User: The target is a peptidylprolyl isomerase: MGVTKKTLSPGSGAQPKPGDTVTIEYTGYLKDPSKPDGKGQKFDSSVGRGDFVVKIGVGQVIKGWDEGVTQMKVGEKATLDISSDYAYGSKGFTGHIPPNADLIFDVQLKNVK

The starting antibody Fv, with each chain numbered sequentially, is: VH: QVQLQESGPGLVKPSETLSLTCTVSGFSSDGLHIHWVRQAPGKGLEWLGVISVEGTTAYNTPFTSRLTISVDTSKNQFSLKLSSVTAADTAVYYCARMTFMYFDHWGQGTLVTVSS VL: EIVLTQSPDFQSVTPKEKVTITCRASQSVGLNLHWYQQKPDQSPKLLIKHADNLESGIPSRFSGSGSGTDFTLTINSLEAEDAATYYCQQATGEPPTFGQGTKLEIK

Computed backbone of the complex, before any changes:
């Protein structure tokens, strides 16, 4: 239960603290253990749209991001494996995330300020 | 930049079917969900429904018997059909993309008038 | 369904004044309350996401606050270009819903 971060490419820059503004490139998948790396259906991505900018560690995003991204350093690429209770829970997200869905995110932390 | 563009006839007769298309450009349709929202003249925004590129839909309860949303992923096109229209269905119709529970991209909207 | 109720429905305002618009949710939406600006004959434009997170490119005179059920959009020192209708929105509960709108006009 929770979030597990697996580093794909290390970073060397600053590590975000709660309340910092982060700039992130991401792709999100429904977790499907029958698929390579557990990556099922893609449900969202910032690729091609411009990076996502948000305050981290303060509940503006799902808990798995708040806890996972604050473990990253600028420049790092990682996979976040997030259980449903750290994501959208039993309610899901209308038309996007079914109830009780575990999620996999590929993330790159591009900046912290 | 992601772009969404609605198209379709601007005038529809009562009792007929309103039919619109939303064309998406500027990124891969993979993982894309398209929402339809309408706005009657001088009124607020009303959510109609959503579809994923895999064809999974959810509809707002008042529209479940009349609304069909579909997708053609080969063309990055999403379609809305609303049957048995009345003057109450006159509105600007938007397609929009939602992320993290907010709408981050909207089409320009297309006015559909239901009139004899 | 989560009903969002805005106040006021309409306000006539003078440039440079501070404007406050409220949005009350019938059930808690946590921090997932978002604000849009819509000018005549235009589509809605995102202003603020997640209660207080200002969207990139939006002037700093716009701010948001609140959590749970009670939220506020504030425009410090109104500009003439801010004449528009403002909507709050949630998607925590099915279906996604919008407030009824608050129309701001310049005196």
């Amino acid at each position: 239960m929770g979030v597990t971060k697996k580093t794909l490419s290390p970073g060397s820059g600053a590590q975000p603290k709660p309340g910092d503004t982060v700039t992130i490139e991401y792709t999100g998948y429904l977790k499907d253990p029958s698929k390579p790396d557990g990556k099922g259906q893609k449900f969202d991505s910032s690729v091609g749209r411009g990076d996502f900018v948000v305050k981290i560690g303060v509940g503006q995003v799902i808990k798995g991001w708040d806890e996972g991204v604050t473990q990253m350093k600028v420049g790092e690429k990682a996979t976040l494996d997030i259980s449903s209770d750290y994501a959208y829970g039993s309610k899901g997200f209308t038309g996007h995330i079914p109830p009780n869905a575990d999620l996999i995110f590929d993330v790159q932390l591009k900046n912290v300020k | 930049q992601v772009q969404l563009q609605e198209s379709g006839p601007g005038l529809v007769k009562p009792s007929e079917t309103l039919s619109l298309t939303c064309t998406v450009s500027g990124f891969s349709s993979d993982g894309l969900h398209i929402h339809w929202v309408r706005q009657a003249p001088g009124k607020g925004l009303e959510w109609l429904g959503v579809i994923s590129v895999e064809g999974t839909t959810a509809y707002n309860t008042p529209f479940t018997s009349r609304l069909t949303i579909s997708v053609d992923t080969s063309k990055n096109q999403f379609s809305l059909k609303l049957s048995s229209v009345t003057a109450a269905d006159t509105a600007v119709y938007y397609c929009a993309r939602m992320t993290f529970m907010y709408f981050d991209h909207w089409g320009q909207g297309t006015l559909v008038t239901v009139s004899s | 369904e989560i009903v969002l109720t805005q106040s006021p429905d309409f306000q006539s305002v003078t440039p440079k004044e501070k404007v406050t618009i409220t949005c009350r949710a019938s059930q808690s939406v946590g921090l997932n309350l978002h604000w849009y600006q819509q000018k005549p004959d235009q589509s809605p434009k995102l202003l603020i996401k997640h209660a207080d997170n200002l969207e990139s490119g939006i002037p700093s005179r716009f701010s948001g606050s609140g959590s749970g059920t009670d939220f506020t959009l504030t425009i410090n020192s109104l500009e003439a270009e801010d004449a528009a209708t403002y909507y709050c929105q949630q998607a925590t509960g099915e279906p996604p819903t919008f407030g009824q709108g608050t129309k701001l006009e310049i005196k």

Reply: All structures and binding outcomes here are computed predictions rather than measurements.

User: What does VL N53F/T92D do in the first trial?

Reply: It is predicted to be advantageous and becomes the parent. In CDR-L2, VL Asn53 hydrogen-bonds to target Gln60, whereas phenylalanine lies against a strand surface formed by target Thr21, Val53, Val54 and Lys55. In CDR-L3, VL Thr92 has no stable partner, but aspartate forms a salt bridge with target Lys91. Either nonpolar burial or charge pairing could explain the gain.

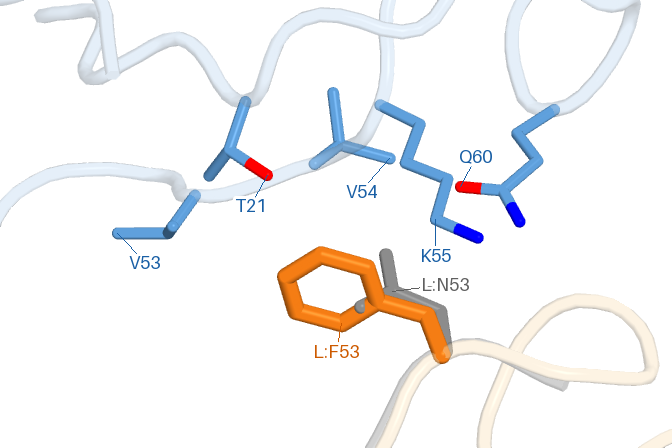
VL N53F is shown with the old side chain gray, the new one orange, and target Thr21, Val53, Val54, Lys55 and Gln60 blue. Dashes in these pictures mark polar contacts in a single prediction; some don't hold up in repeat predictions, and the text doesn't count them.

User: What about VH T99L with VL F53W?

Reply: The pair is predicted to be strongly damaging. In the parent, VH Thr99 in CDR-H3 hydrogen-bonds to target Tyr26 and Asp44, which a leucine side chain cannot do. Tryptophan may also be too broad for the strand patch under VL Phe53. The variant cannot be placed reliably, so both explanations are inferences.

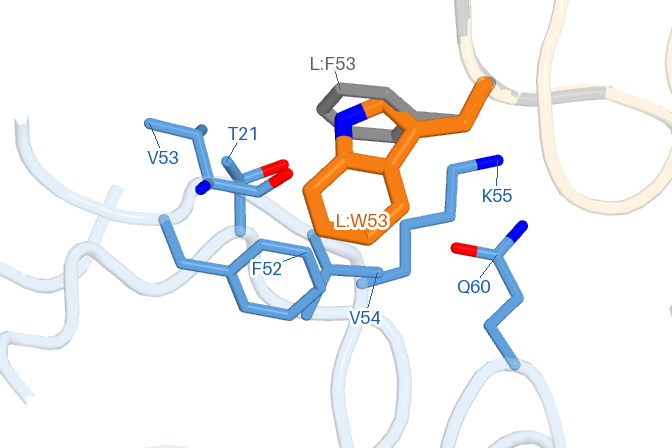
VL F53W is overlaid on the parent's pose near target Thr21, Val53, Val54 and Lys55.

User: How does VH F100I/Y102F fare?

Reply: This CDR-H3 pair is predicted to be beneficial and is carried forward. VH Ile100 keeps the packing against target Tyr26 and Phe52, though it no longer reaches target Trp65. VH Tyr102 only grazes target Phe52, while phenylalanine packs against it. Removing the hydroxyl may suit that nonpolar neighbour, but the trial does not separate the mutations.

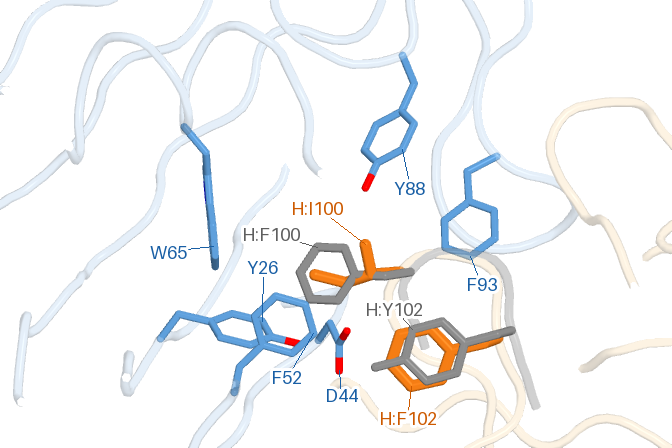
VH F100I/Y102F is shown with target Tyr26, Phe52 and Trp65.

User: And VL L31E/K49W?

Reply: It is predicted to be highly deleterious, so the parent stays. VL Leu31 in CDR-L1 rests against target Gly59 and Gln60, and framework residue VL Lys49 hydrogen-bonds to the backbone of target Val53. No dependable pose emerges for the variant. Glutamate may be costly to bury, or tryptophan may crowd the target strand.

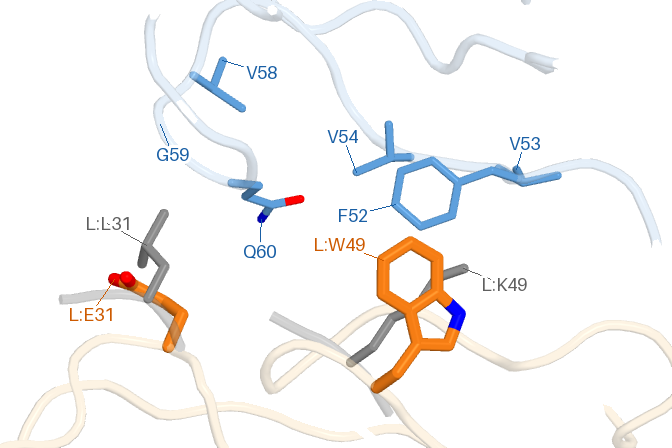
VL L31E/K49W is shown near target Val53, Gly59 and Gln60.

User: What happens with VH F102W and VL D92Y?

Reply: Together they are predicted to be severely damaging. Tyrosine cannot reproduce the salt bridge from VL Asp92 to target Lys91, and tryptophan may not fit where VH Phe102 meets target Phe52. The modelled complex is too uncertain to show the new contacts.

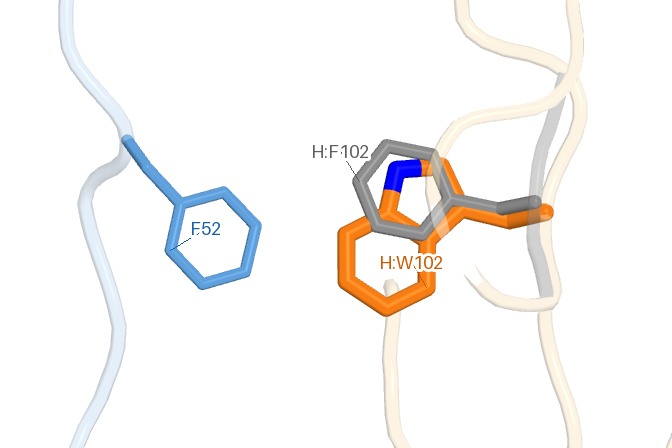
VH F102W is shown beside target Phe52.

User: What does VH M101W do alone?

Reply: It is predicted to be neutral and is not kept. VH Met101 in CDR-H3 packs against target Tyr88 and Phe93, whereas tryptophan meets target Phe52, Val61 and Trp65 and hydrogen-bonds to target Tyr26. Its neighbours adjust: VH Thr99 loses its hydrogen bonds, and VH Ile100 leaves target Phe52 for target Phe43, Asp44 and Phe105. The gains and losses appear to cancel.

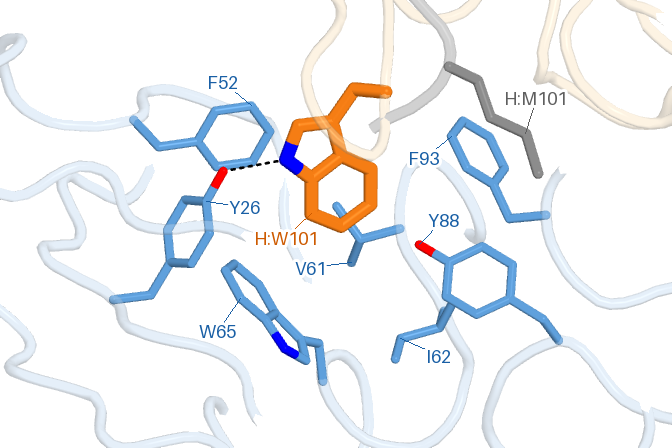
VH M101W is shown among target Tyr26, Phe52, Val61, Trp65, Tyr88 and Phe93.

User: How about VH F27N/I100F?

Reply: The combination is predicted to be advantageous, making it the new parent. In CDR-H1, VH Phe27 only brushes target Gly48; asparagine packs there and hydrogen-bonds to the backbone of target Val47. The restored VH Phe100 reaches target Trp65 again. Some contacts lapse, including the salt bridge from VH Asp30 to target Lys42. A polar match to the loop backbone, fuller aromatic packing, or both may outweigh those losses.

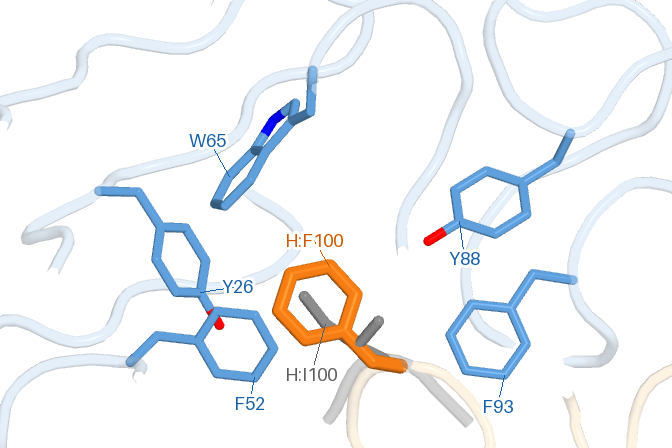
VH I100F is shown with target Tyr26, Phe52 and Trp65.

User: What comes of VH S29M?

Reply: This mutation is predicted to be beneficial and joins the parent. Its own contacts explain little: serine skims target Ser45, and methionine skims target Arg49. Around it in CDR-H1, however, VH Asn27 and the backbones of VH Ser28 and Asp30 gain hydrogen bonds to that arginine, which gives up its salt bridge with VH Asp104. The benefit may come indirectly, from how the loop settles.

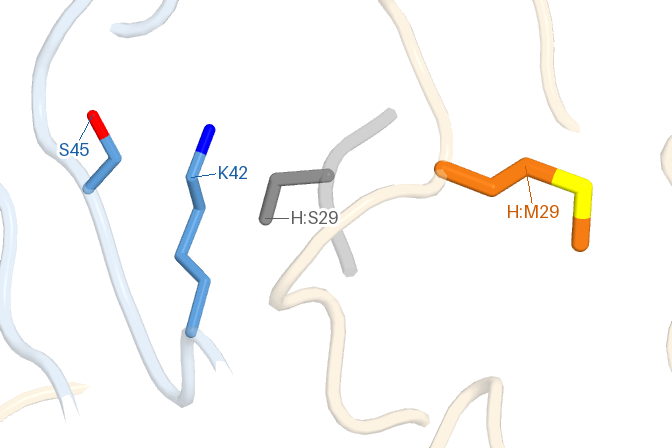
VH S29M is shown near target Lys42 and Ser45.

User: And VH A58Q with VL A91F?

Reply: They are predicted to be strongly deleterious. VH Ala58 in CDR-H2 lightly touches target Thr94, as VL Ala91 in CDR-L3 does target Phe93. Larger side chains may lack room beside this target loop, although there is no trustworthy pose to confirm a clash.

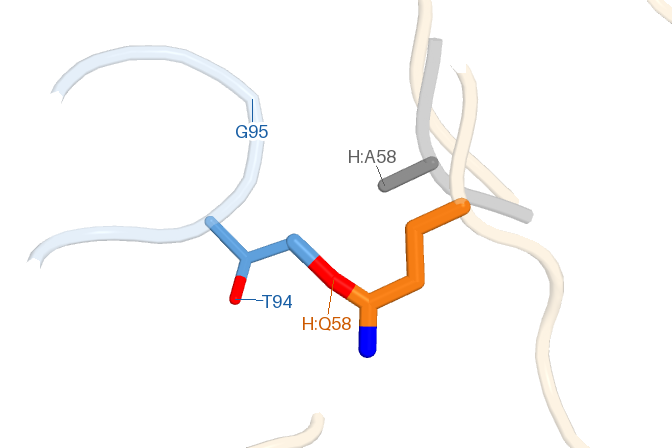
VH A58Q is shown beside target Thr94 and Gly95.

User: What is the result of VH M101L with VL D92Y?

Reply: This pair is predicted to be very damaging. VH Leu101 loses methionine's packing against target Tyr88 and Phe93, perhaps because it is shorter and branched. VL Tyr92 merely grazes target Lys91, losing the salt bridge and backbone hydrogen bond, and CDR-H1 also loses bonds to target Gly48 and Arg49. Both trials containing VL D92Y fare badly, which casts suspicion on it without isolating it.

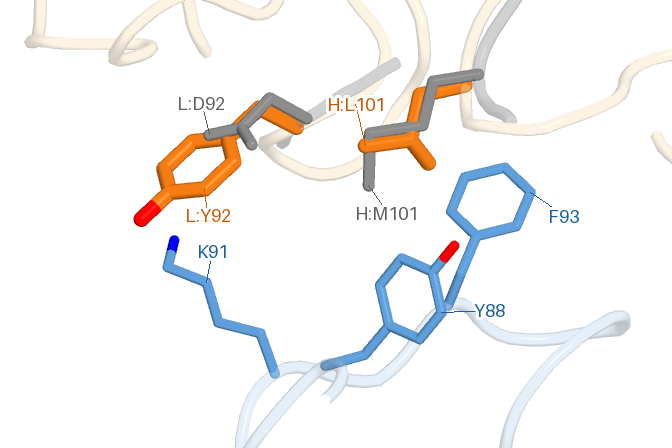
VH M101L and VL D92Y are shown with target Tyr88, Lys91 and Phe93.

User: What about VL F53N by itself?

Reply: The reversion is predicted to be highly deleterious. It removes the ring covering target Thr21, Val53, Val54 and Lys55, and the antibody no longer finds a well-defined placement. As the only mutation, it singles out VL Phe53 as important, probably because a small amide cannot cover this largely nonpolar patch.

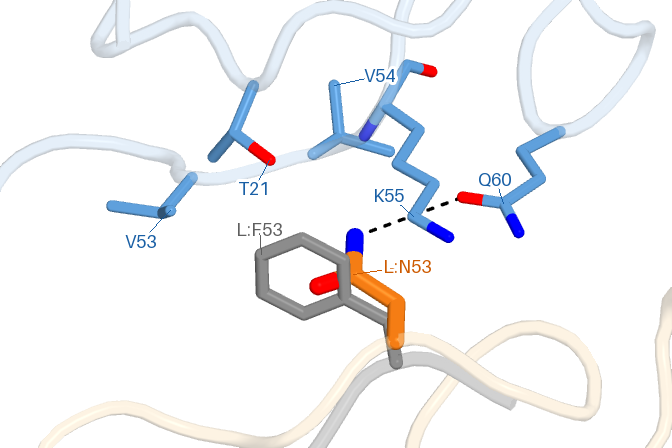
VL F53N is shown against target Thr21, Val53, Val54, Lys55 and Gln60.

User: How do VH S28E and VL K49W fare?

Reply: They are predicted to be severely damaging, and the variant's pose is unresolved. VH Ser28 bonds to target Arg49 through its backbone, which glutamate could in principle preserve. Tryptophan, however, removes the amine that VL Lys49 offers the backbone of target Val53. A second poor result makes VL K49W the likelier cause, though neither trial tests it alone.

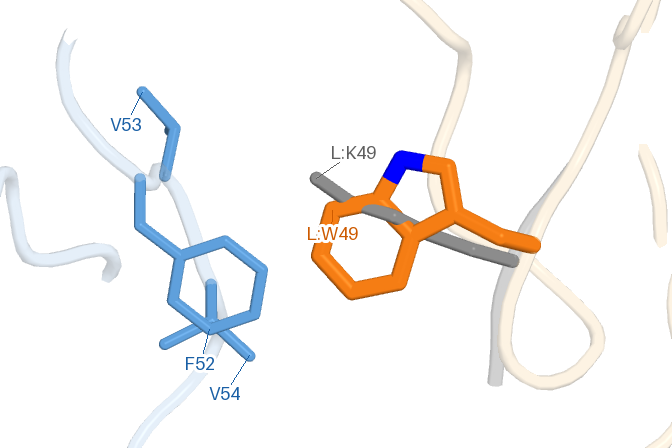
VL K49W is shown near target Phe52, Val53 and Val54.

User: What does VH M98T do?

Reply: On its own, it is predicted to be strongly deleterious. VH Met98 in CDR-H3 packs against target Phe93 and His96, while threonine instead hydrogen-bonds to that histidine. Neighbouring VH Arg97 also loses its salt bridge with target Asp44. The new polar contact apparently cannot replace a long, flexible side chain lying against these rings.

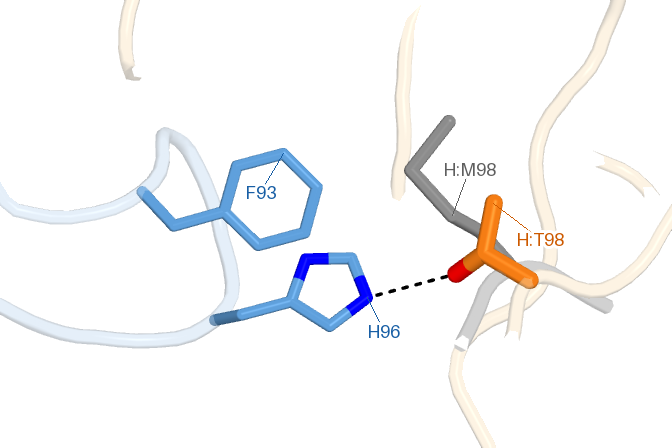
VH M98T is shown with target Phe93 and His96.

User: And VH F100D with VL H50L?

Reply: The combination is predicted to be very damaging. VH Asp100 hydrogen-bonds to target Tyr88 but abandons the packing against target Tyr26, Phe52 and Trp65. In CDR-L2, VL Leu50 stays against target Gln60, yet loses histidine's bond to that residue's backbone and its contact with target Val54. Placing a charge among aromatic rings is plausibly costly, but either mutation may contribute.

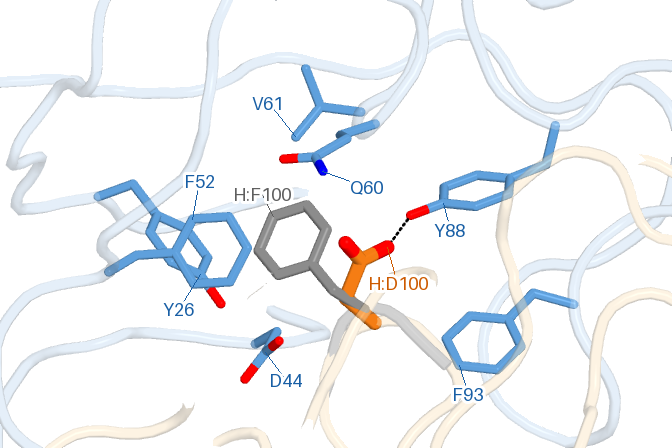
VH F100D is shown among target Tyr26, Phe52 and Tyr88.

User: What happens with VH N27F/H33F?

Reply: These CDR-H1 mutations are predicted to be highly deleterious. VH Phe27 still packs against target Arg49 but lacks asparagine's hydrogen bonds to it and to the backbone of target Gly48. VH Phe33 packs against target Phe43, Gly95 and His96, without histidine's bonds to the backbones of the first two. Since packing survives, the missing hydrogen bonds are the likely cost.

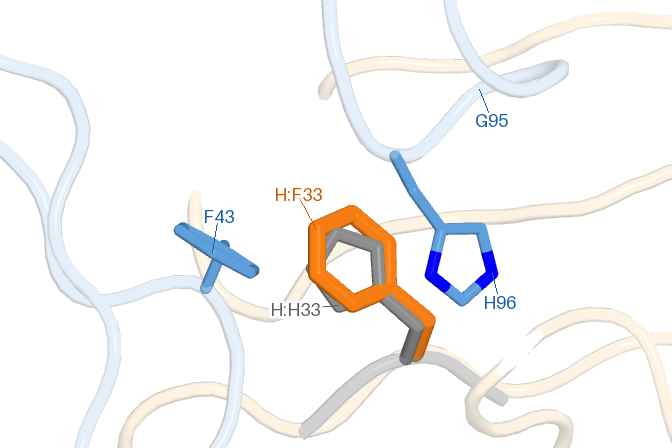
VH H33F is shown beside target Phe43, Gly95 and His96.

User: How about VH D30N/G55E?

Reply: It is predicted to be strongly damaging, and the parent stands. VH Asn30 still packs against target Lys42, but a hydrogen bond replaces aspartate's salt bridge, and CDR-H1 loses bonds to target Gly48 and Arg49. VH position 55 in CDR-H2 has no lasting target contact before or after. The lost charge may matter, though replacing glycine could also strain CDR-H2.

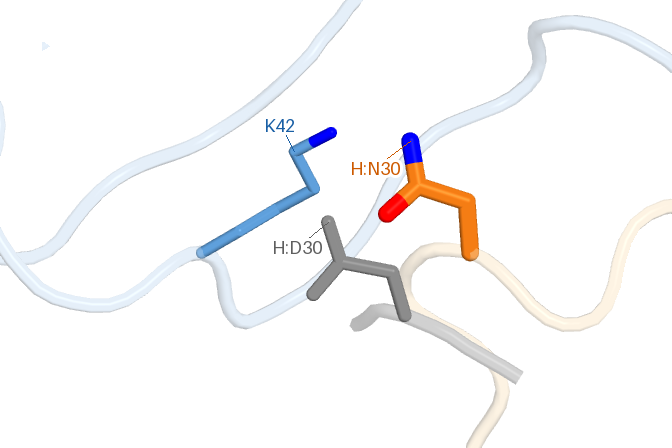
VH D30N is shown next to target Lys42.

User: Which design is best overall?

Reply: The one carrying VH F27N/S29M/Y102F and VL N53F/T92D, which is predicted to be far better than the start and has a confidently modelled interface: VH: QVQLQESGPGLVKPSETLSLTCTVSGNSMDGLHIHWVRQAPGKGLEWLGVISVEGTTAYNTPFTSRLTISVDTSKNQFSLKLSSVTAADTAVYYCARMTFMFFDHWGQGTLVTVSS VL: EIVLTQSPDFQSVTPKEKVTITCRASQSVGLNLHWYQQKPDQSPKLLIKHADFLESGIPSRFSGSGSGTDFTLTINSLEAEDAATYYCQQADGEPPTFGQGTKLEIK

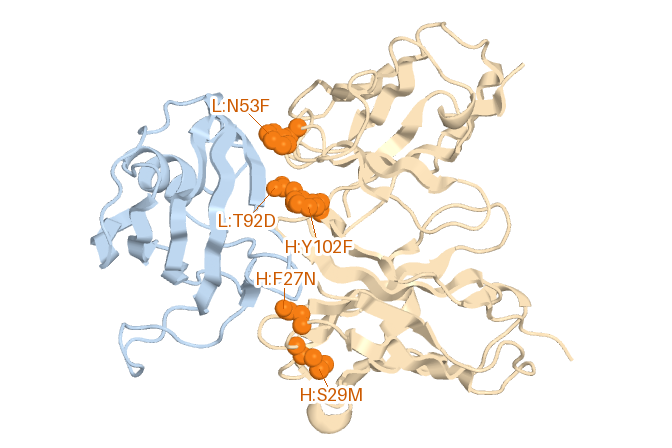
The whole complex is shown with the target pale blue, the binder pale orange, and side chains differing from the start as orange spheres.

User: What does this target want from a binder?

Reply: The predictions favor nonpolar packing bordered by specific polar contacts. Single mutations give the clearest support to VL Phe53 on the target's strand patch, VH Met98 against target Phe93 and His96, and VH Met29, which seems to help indirectly. The target's aromatic surface also suits hydrophobic residues along CDR-H3: phenylalanine or isoleucine at VH 100, methionine or tryptophan at VH 101, and phenylalanine at VH 102.

With less certainty, because the mutations come in pairs, the predictions favor hydrogen-bonding side chains at VH Asn27, His33 and Thr99 and at VL Lys49 and His50. They also favor aspartates at VH 30 and VL 92, facing target Lys42 and Lys91 respectively.

They disfavor small polar or charged replacements at the nonpolar sites, and nonpolar replacements for those hydrogen bonds and salt bridges. Added bulk at VH 58 and 102 or VL 49, 53 and 91, beyond what the best design carries, also appears only in pairs predicted to be strongly damaging.